Swaps in a minibinder against a Paniceae reverse transcriptase zinc-binding domain-containing protein

Target sequence: MKQIAGNISGAPTEEIAFHLFFSCTFSKSCWQAINIIRRDNLHFFQMMKRARQDFQHWFFMEVFIIATWHIWKQRNNLIFEGKRTTVGGWFSNFIDEARLQAHRIKEDKRQAFLSWADSVHLS

Starting binder: MAEEDLEELEDLKEFAKFFKKEEEKELKKMIKDLKKDDKDDDKDVKKLEKKLDMLEEFFDFFFKFVDKLIKELKKKMN

Predicted starting complex, target first:
């Protein structure tokens, strides 16, 4: 039921959407705060593969989804409510969501995820 | 190795589906609550509906990305 998305003639819409979330200065600072270093000279797919390799935990993609989603929400708060976005505010929301979502991760992987979330701190 | 990576990506799809569904549910509840209160908040409803559209677009592209990774892994396993 996505008539609008189906009317886009295969343009690189997914590349544009991911680029917007990952290329702005705010987004870069958020990724840096959780020690995920984005390499701007790489195409998105290669950037993701490299970041996953550097992260070295099996829950990289869960972290990536939660972090990216909260970047989207912070940008929408600025647009629709005029609220300033801060890396500290993003980080607080990210950590709270990560702990909430941990219960949906397989039990044998959950403790590593929670231990990682407890170890990440803003400098 | 490749089999463990494939399992991780399929587990990720289930996590992402659940995560998207919960965020979609929250946005729809906010829209329903605004319409129920009979407020003249048409601009606020339209903003939330735009957020819902962007949520759908983001996860549609995310699932395409994950499916591409799965396809590449399956090729290497052959």

All structures, and every verdict on whether a change strengthens, weakens or preserves binding, are computed rather than measured.

1. The first mutant combines E23H in binder helix 1 with E57K in helix 2. The starting design cannot be placed reliably on the target, so neither glutamate has known contacts. The swaps likely make the binder tighter, and this mutant becomes the parent. H23 rests on target W69 and hydrogen-bonds to target E97, while K57 only grazes target P12. Removing a negative charge near E97 may help, but the swaps are not tested separately.

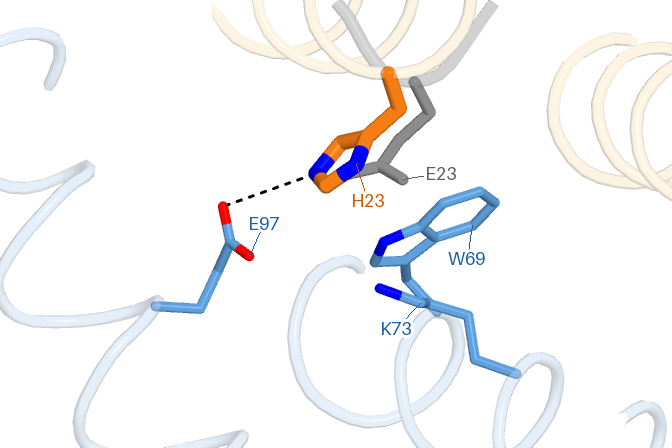
E23H beside target W69, K73 and E97, with the old side chain gray, the new one orange and target residues blue. In every panel, a dashed line is a polar contact in that particular model; the discussion ignores those that don't recur across predictions.

2. L12A and F18G both shrink helix 1 side chains. In the parent, L12 lies against target M61 and E62, and F18 against target R104. After these swaps, the binder is predicted to show a large gain in affinity, and both are carried forward. A12 keeps the M61 contact, G18 hardly reaches R104, and binder F19 leaves target I66. Lost contacts do not explain a gain, though less bulk at one or both sites may let the helix seat better.

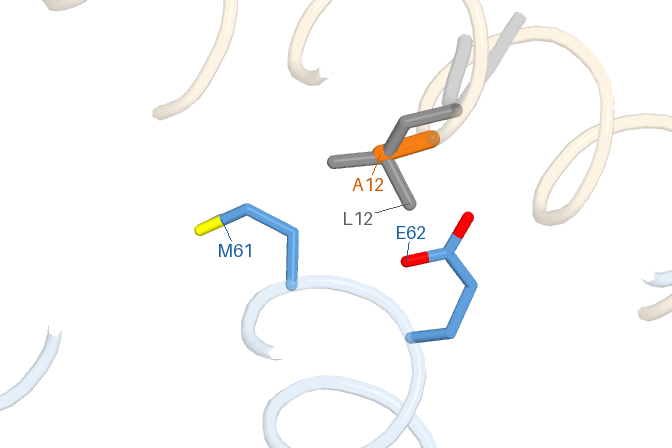
L12A beside target M61 and E62.

3. E8R and F15Y also fall in helix 1. E8 forms a salt bridge with target R52 and lies against target W58, while F15 nestles among target E62, I65, I66, Q101, R104 and I105. With these swaps, the modelled complex seems more loosely bound, so the parent stays. R8 gives up the salt bridge but hydrogen-bonds to the W58 backbone, and Y15 loses I66. The added hydroxyl may fit poorly in this partly nonpolar pocket, although the charge reversal could also contribute.

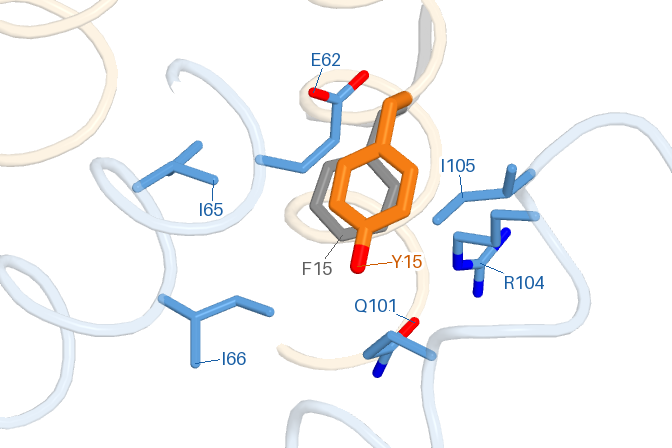
F15Y among target E62, I65, I66, Q101, R104 and I105.

4. E8T and F15W replace the same R52-bound glutamate and pocket-filling phenylalanine. If they are made, the binder is expected to bind worse, and neither is kept. T8 retains only target W58. W15 hydrogen-bonds to the backbone of target Q101 but loses target I65 and I105. The larger ring may be unable to sit as phenylalanine does, though the lost salt bridge again complicates the reading.

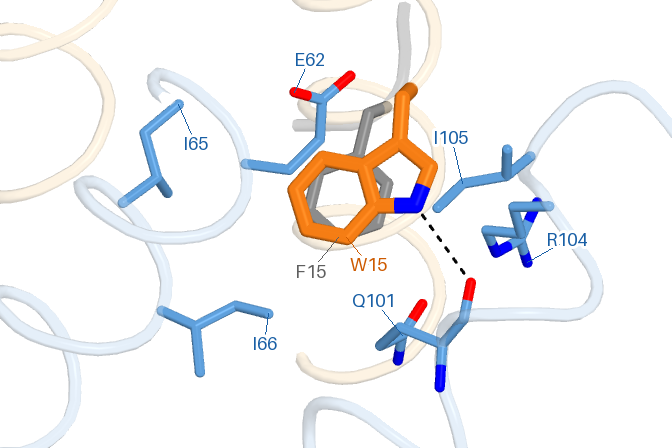
F15W among target E62, I65, I66, Q101, R104 and I105.

5. L55I and L69K alter helix 2 leucines that rest on target W69 and F45, respectively. The pair likely makes the binder looser than the parent and is dropped. I55 still meets W69, but K69 scarcely reaches F45, and the binder shifts on the target. A charged lysine is plausibly a poor cover for that aromatic surface, although isoleucine's branching may matter too.

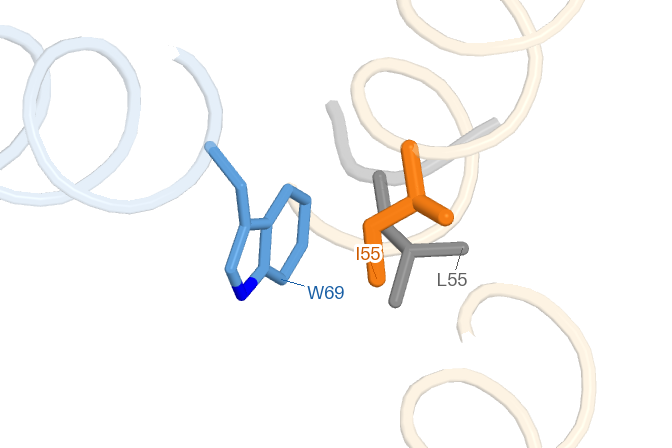
L55I beside target W69.

6. F58I changes a helix 2 ring that contacts target F21, I65, T68, W69 and W72. After this swap, the model predicts a gain in affinity, and the mutant becomes the parent. I58 touches only target L20, W69 and W72, but binder F19 regains target I66 and binder F65 reaches target M61. A smaller nonpolar side chain may let the surrounding residues settle more comfortably.

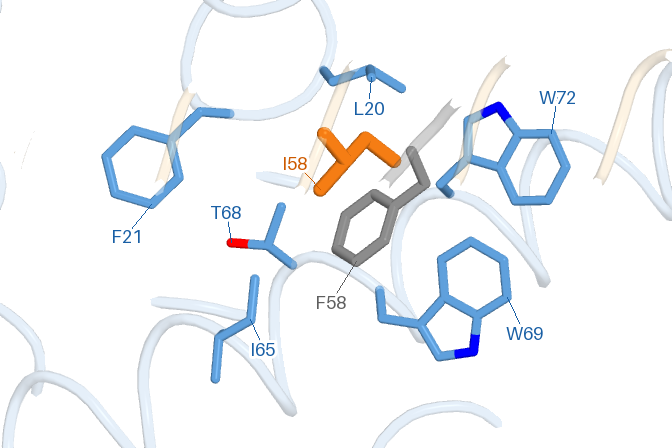
F58I among target L20, F21, I65, T68, W69 and W72.

7. L9F replaces a helix 1 leucine lying against target R52, and L55R replaces the helix 2 leucine on target W69. With both, the predicted complex seems much more loosely bound, and the parent stands. F9 stays on R52, but R55 lies against target W72 and F80 in a shifted pose. Binder I58 loses W69, and binder F59 loses target I65. Putting a charge into this nonpolar cluster is a likely cause, though F9 is not cleared.

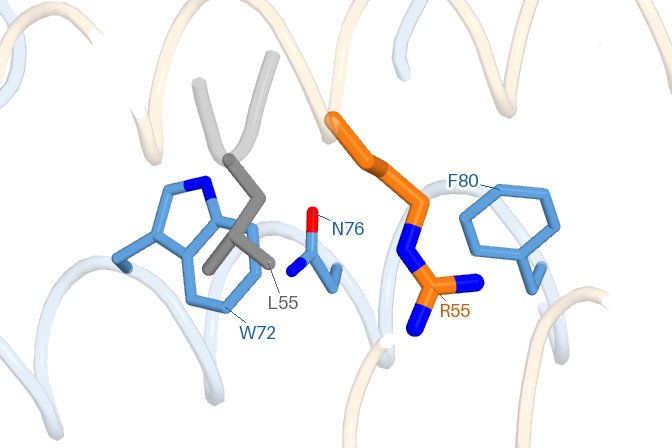
L55R near target W72, N76 and F80, with the old binder laid onto the new pose.

8. E8R is now paired with E72D in helix 2. E8 contacts target R52 and W58, while E72 lies on target F45 and forms a salt bridge with target K49. If these swaps are made, the binder should bind about equally well by prediction, so the parent is retained. R8 stays on W58 and pairs with target E62, but approaches the like charge of target K109. The shorter D72 only brushes F45 and K49. Neither original salt bridge appears essential, which points toward F15Y as the liability in mutant 3.

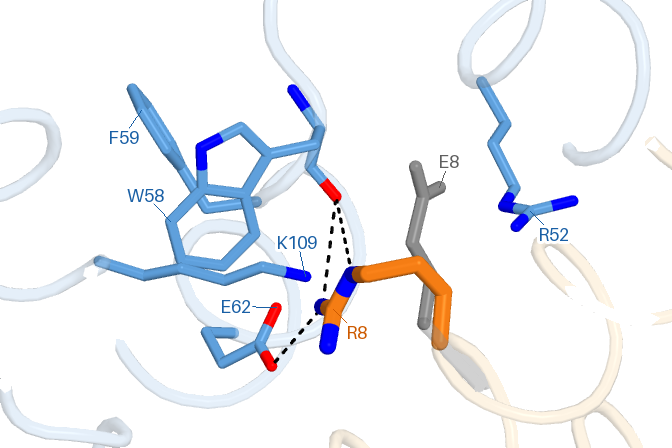
E8R near target R52, W58, F59, E62 and K109.

9. K51D reverses the charge of a helix 2 residue resting on target W72. The swap likely makes the binder tighter and is carried forward. D51 hydrogen-bonds to target W72 and N76 and lies against target K73. Binder K43 gains target F80, and binder L27 takes over from H23 on target W69. A short, acidic hydrogen-bond acceptor probably suits these donors and the nearby positive charge better than lysine does.

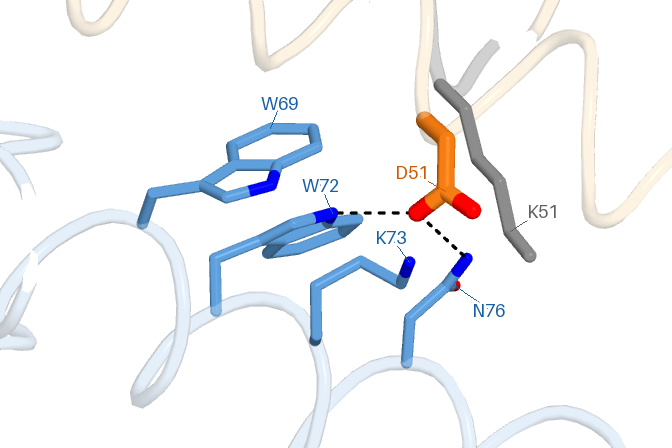
K51D near target W69, W72, K73 and N76.

10. D11N removes a helix 1 charge paired with target K106 and K109, and K50A trims a helix 2 lysine lying on target W72 and F80. After both, the binder shows predicted parity in affinity with the parent, which stays. N11 only skims target E62 and K106, while A50 still meets both rings. The salt bridges and the lysine's tip seem to add little, unless the swaps offset each other.

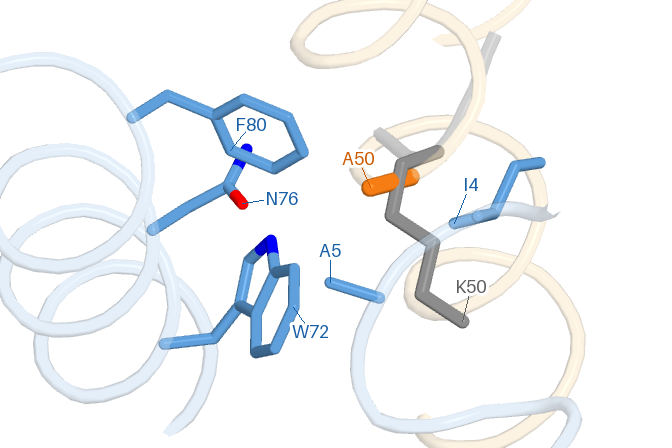
K50A near target I4, A5, W72, N76 and F80.

11. E8N alone neutralizes the glutamate that contacts target R52 and W58. With it, the modelled complex seems just as tightly bound, and the swap is not adopted. N8 exchanges those contacts for a hydrogen bond to target K109. Position 8 thus appears tolerant, which strengthens the suspicion that the F15 swaps drive the losses in mutants 3 and 4.

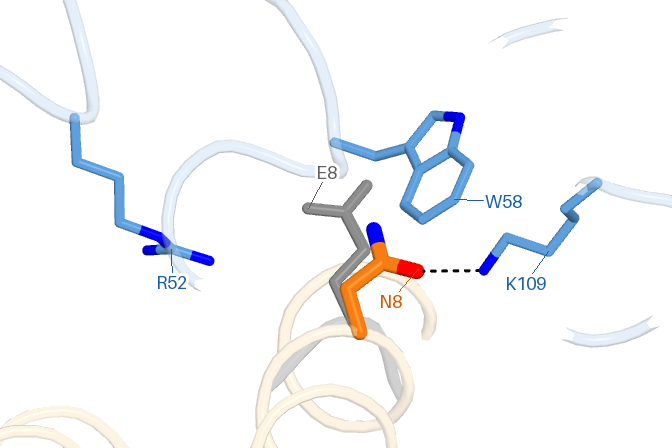
E8N near target R52, W58 and K109.

12. H23S replaces the histidine bonded to target E97, and L69W the leucine against target F45 and K49. If both are made, the binder is expected to bind equally well, leaving the parent unchanged. S23 loses the hydrogen bond, while the new tryptophan spreads over target F45, M48, K49 and R52. Binder position 69 evidently has room for a large ring, whose extra packing may be unimportant or may balance the lost bond.

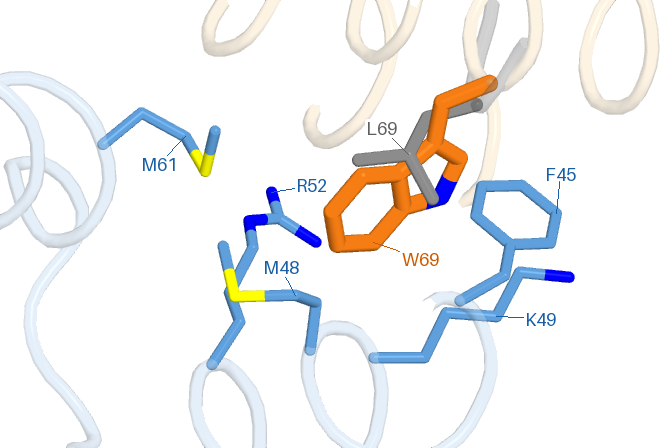
L69W among target F45, M48, K49, R52 and M61.

13. D5E lengthens a helix 1 acid that forms a salt bridge with target R52. The swap likely makes the binder neither tighter nor looser and is set aside. E5 keeps the bridge and also lies along R52, whose flexible side chain can presumably meet either acid.

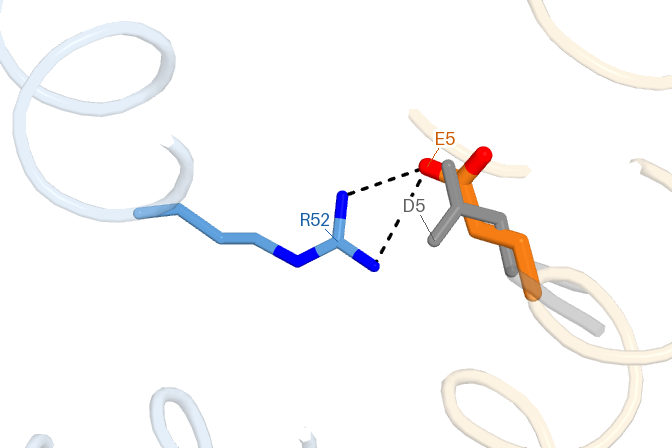
D5E beside target R52.

14. F61I changes a helix 2 ring that touches target F18 and F44. After the swap, computed affinity is level with the parent's, and the parent remains. I61 keeps F44 but loses F18, suggesting that a smaller nonpolar side chain suffices here.

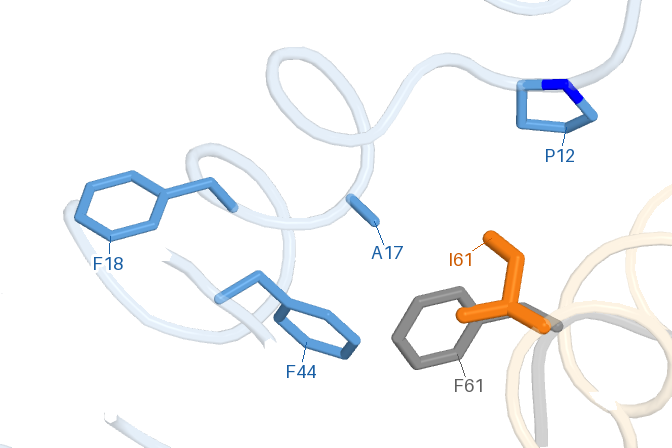
F61I near target P12, A17, F18 and F44.

15. E22Q neutralizes a helix 1 residue that hydrogen-bonds to target Q101 and forms a salt bridge with target R104. With it, the predicted complex seems as tightly bound as before, and E22 is retained. Q22 hydrogen-bonds to both partners, and binder D51 gains a salt bridge with target K73. Hydrogen bonding may matter more than charge at position 22.

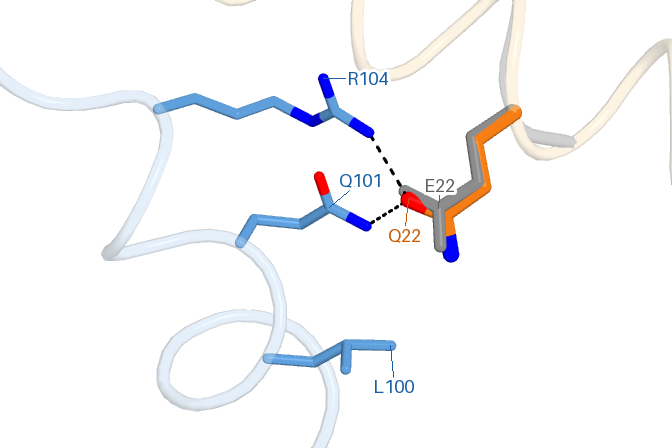
E22Q near target L100, Q101 and R104.

16. E56G in helix 2 and N78Q at the binder's C-terminus alter residues with no lasting hold on the target. If they are made, the binder is predicted to bind equally well, and neither is taken up. The new residues make no stable contact either, which probably explains the indifference.

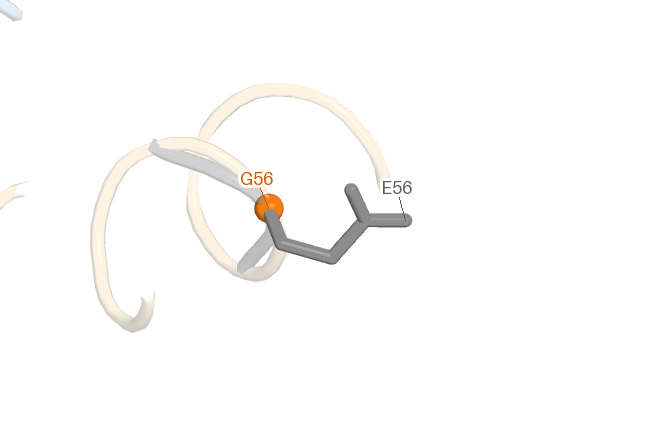
E56G, with no target residue close enough to be drawn.

17. K68M replaces a helix 2 lysine lying on target F45. The swap likely leaves the binder no tighter or looser, so the parent stands. M68 meets the same ring, suggesting that lysine's hydrocarbon stem already supplies the packing.

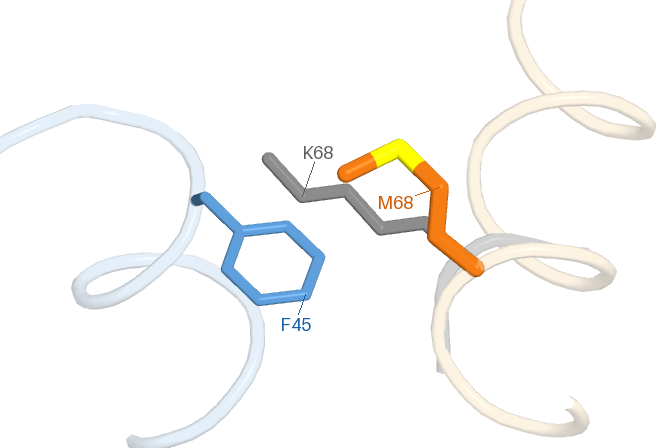
K68M beside target F45.

The best design is mutant 9, which carries L12A, F18G, E23H, K51D, E57K and F58I. It has a confidently modelled interface and is predicted to bind far better than the start.

Final binder: MAEEDLEELEDAKEFAKGFKKEHEKELKKMIKDLKKDDKDDDKDVKKLEKDLDMLEKIFDFFFKFVDKLIKELKKKMN

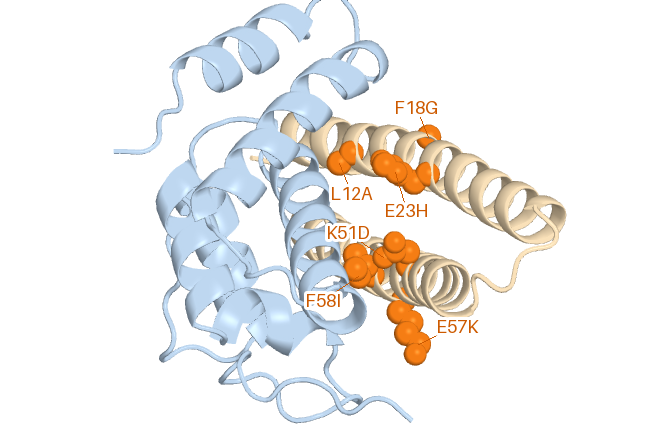
The whole final complex, with the target pale blue, the binder pale orange and side chains that differ from the start as orange spheres.

The predictions favor a binder that covers the target's nonpolar helical surfaces without crowding them. On helix 1, they favor phenylalanine at 15, by target I65, I66 and I105, with F19 alongside and small residues at 12 and 18, a combination tested only as a pair. On helix 2, they favor leucine at 55 on target W69, isoleucine over phenylalanine at 58 by target W72, and aspartate over lysine at 51 among target W72, K73 and N76. Binder F59, F61, F62, F65 and L69 extend the nonpolar face across target I65, M61, F44 and F45, with some latitude in size at 61 and 69.

The acids at binder positions 5, 8, 11, 22 and 72 complement the target's basic residues but tolerate replacement with little predicted change. The predictions argue against larger or more polar rings at 15 and positive charges at 55 or 69, although each of these warnings rests on a double swap.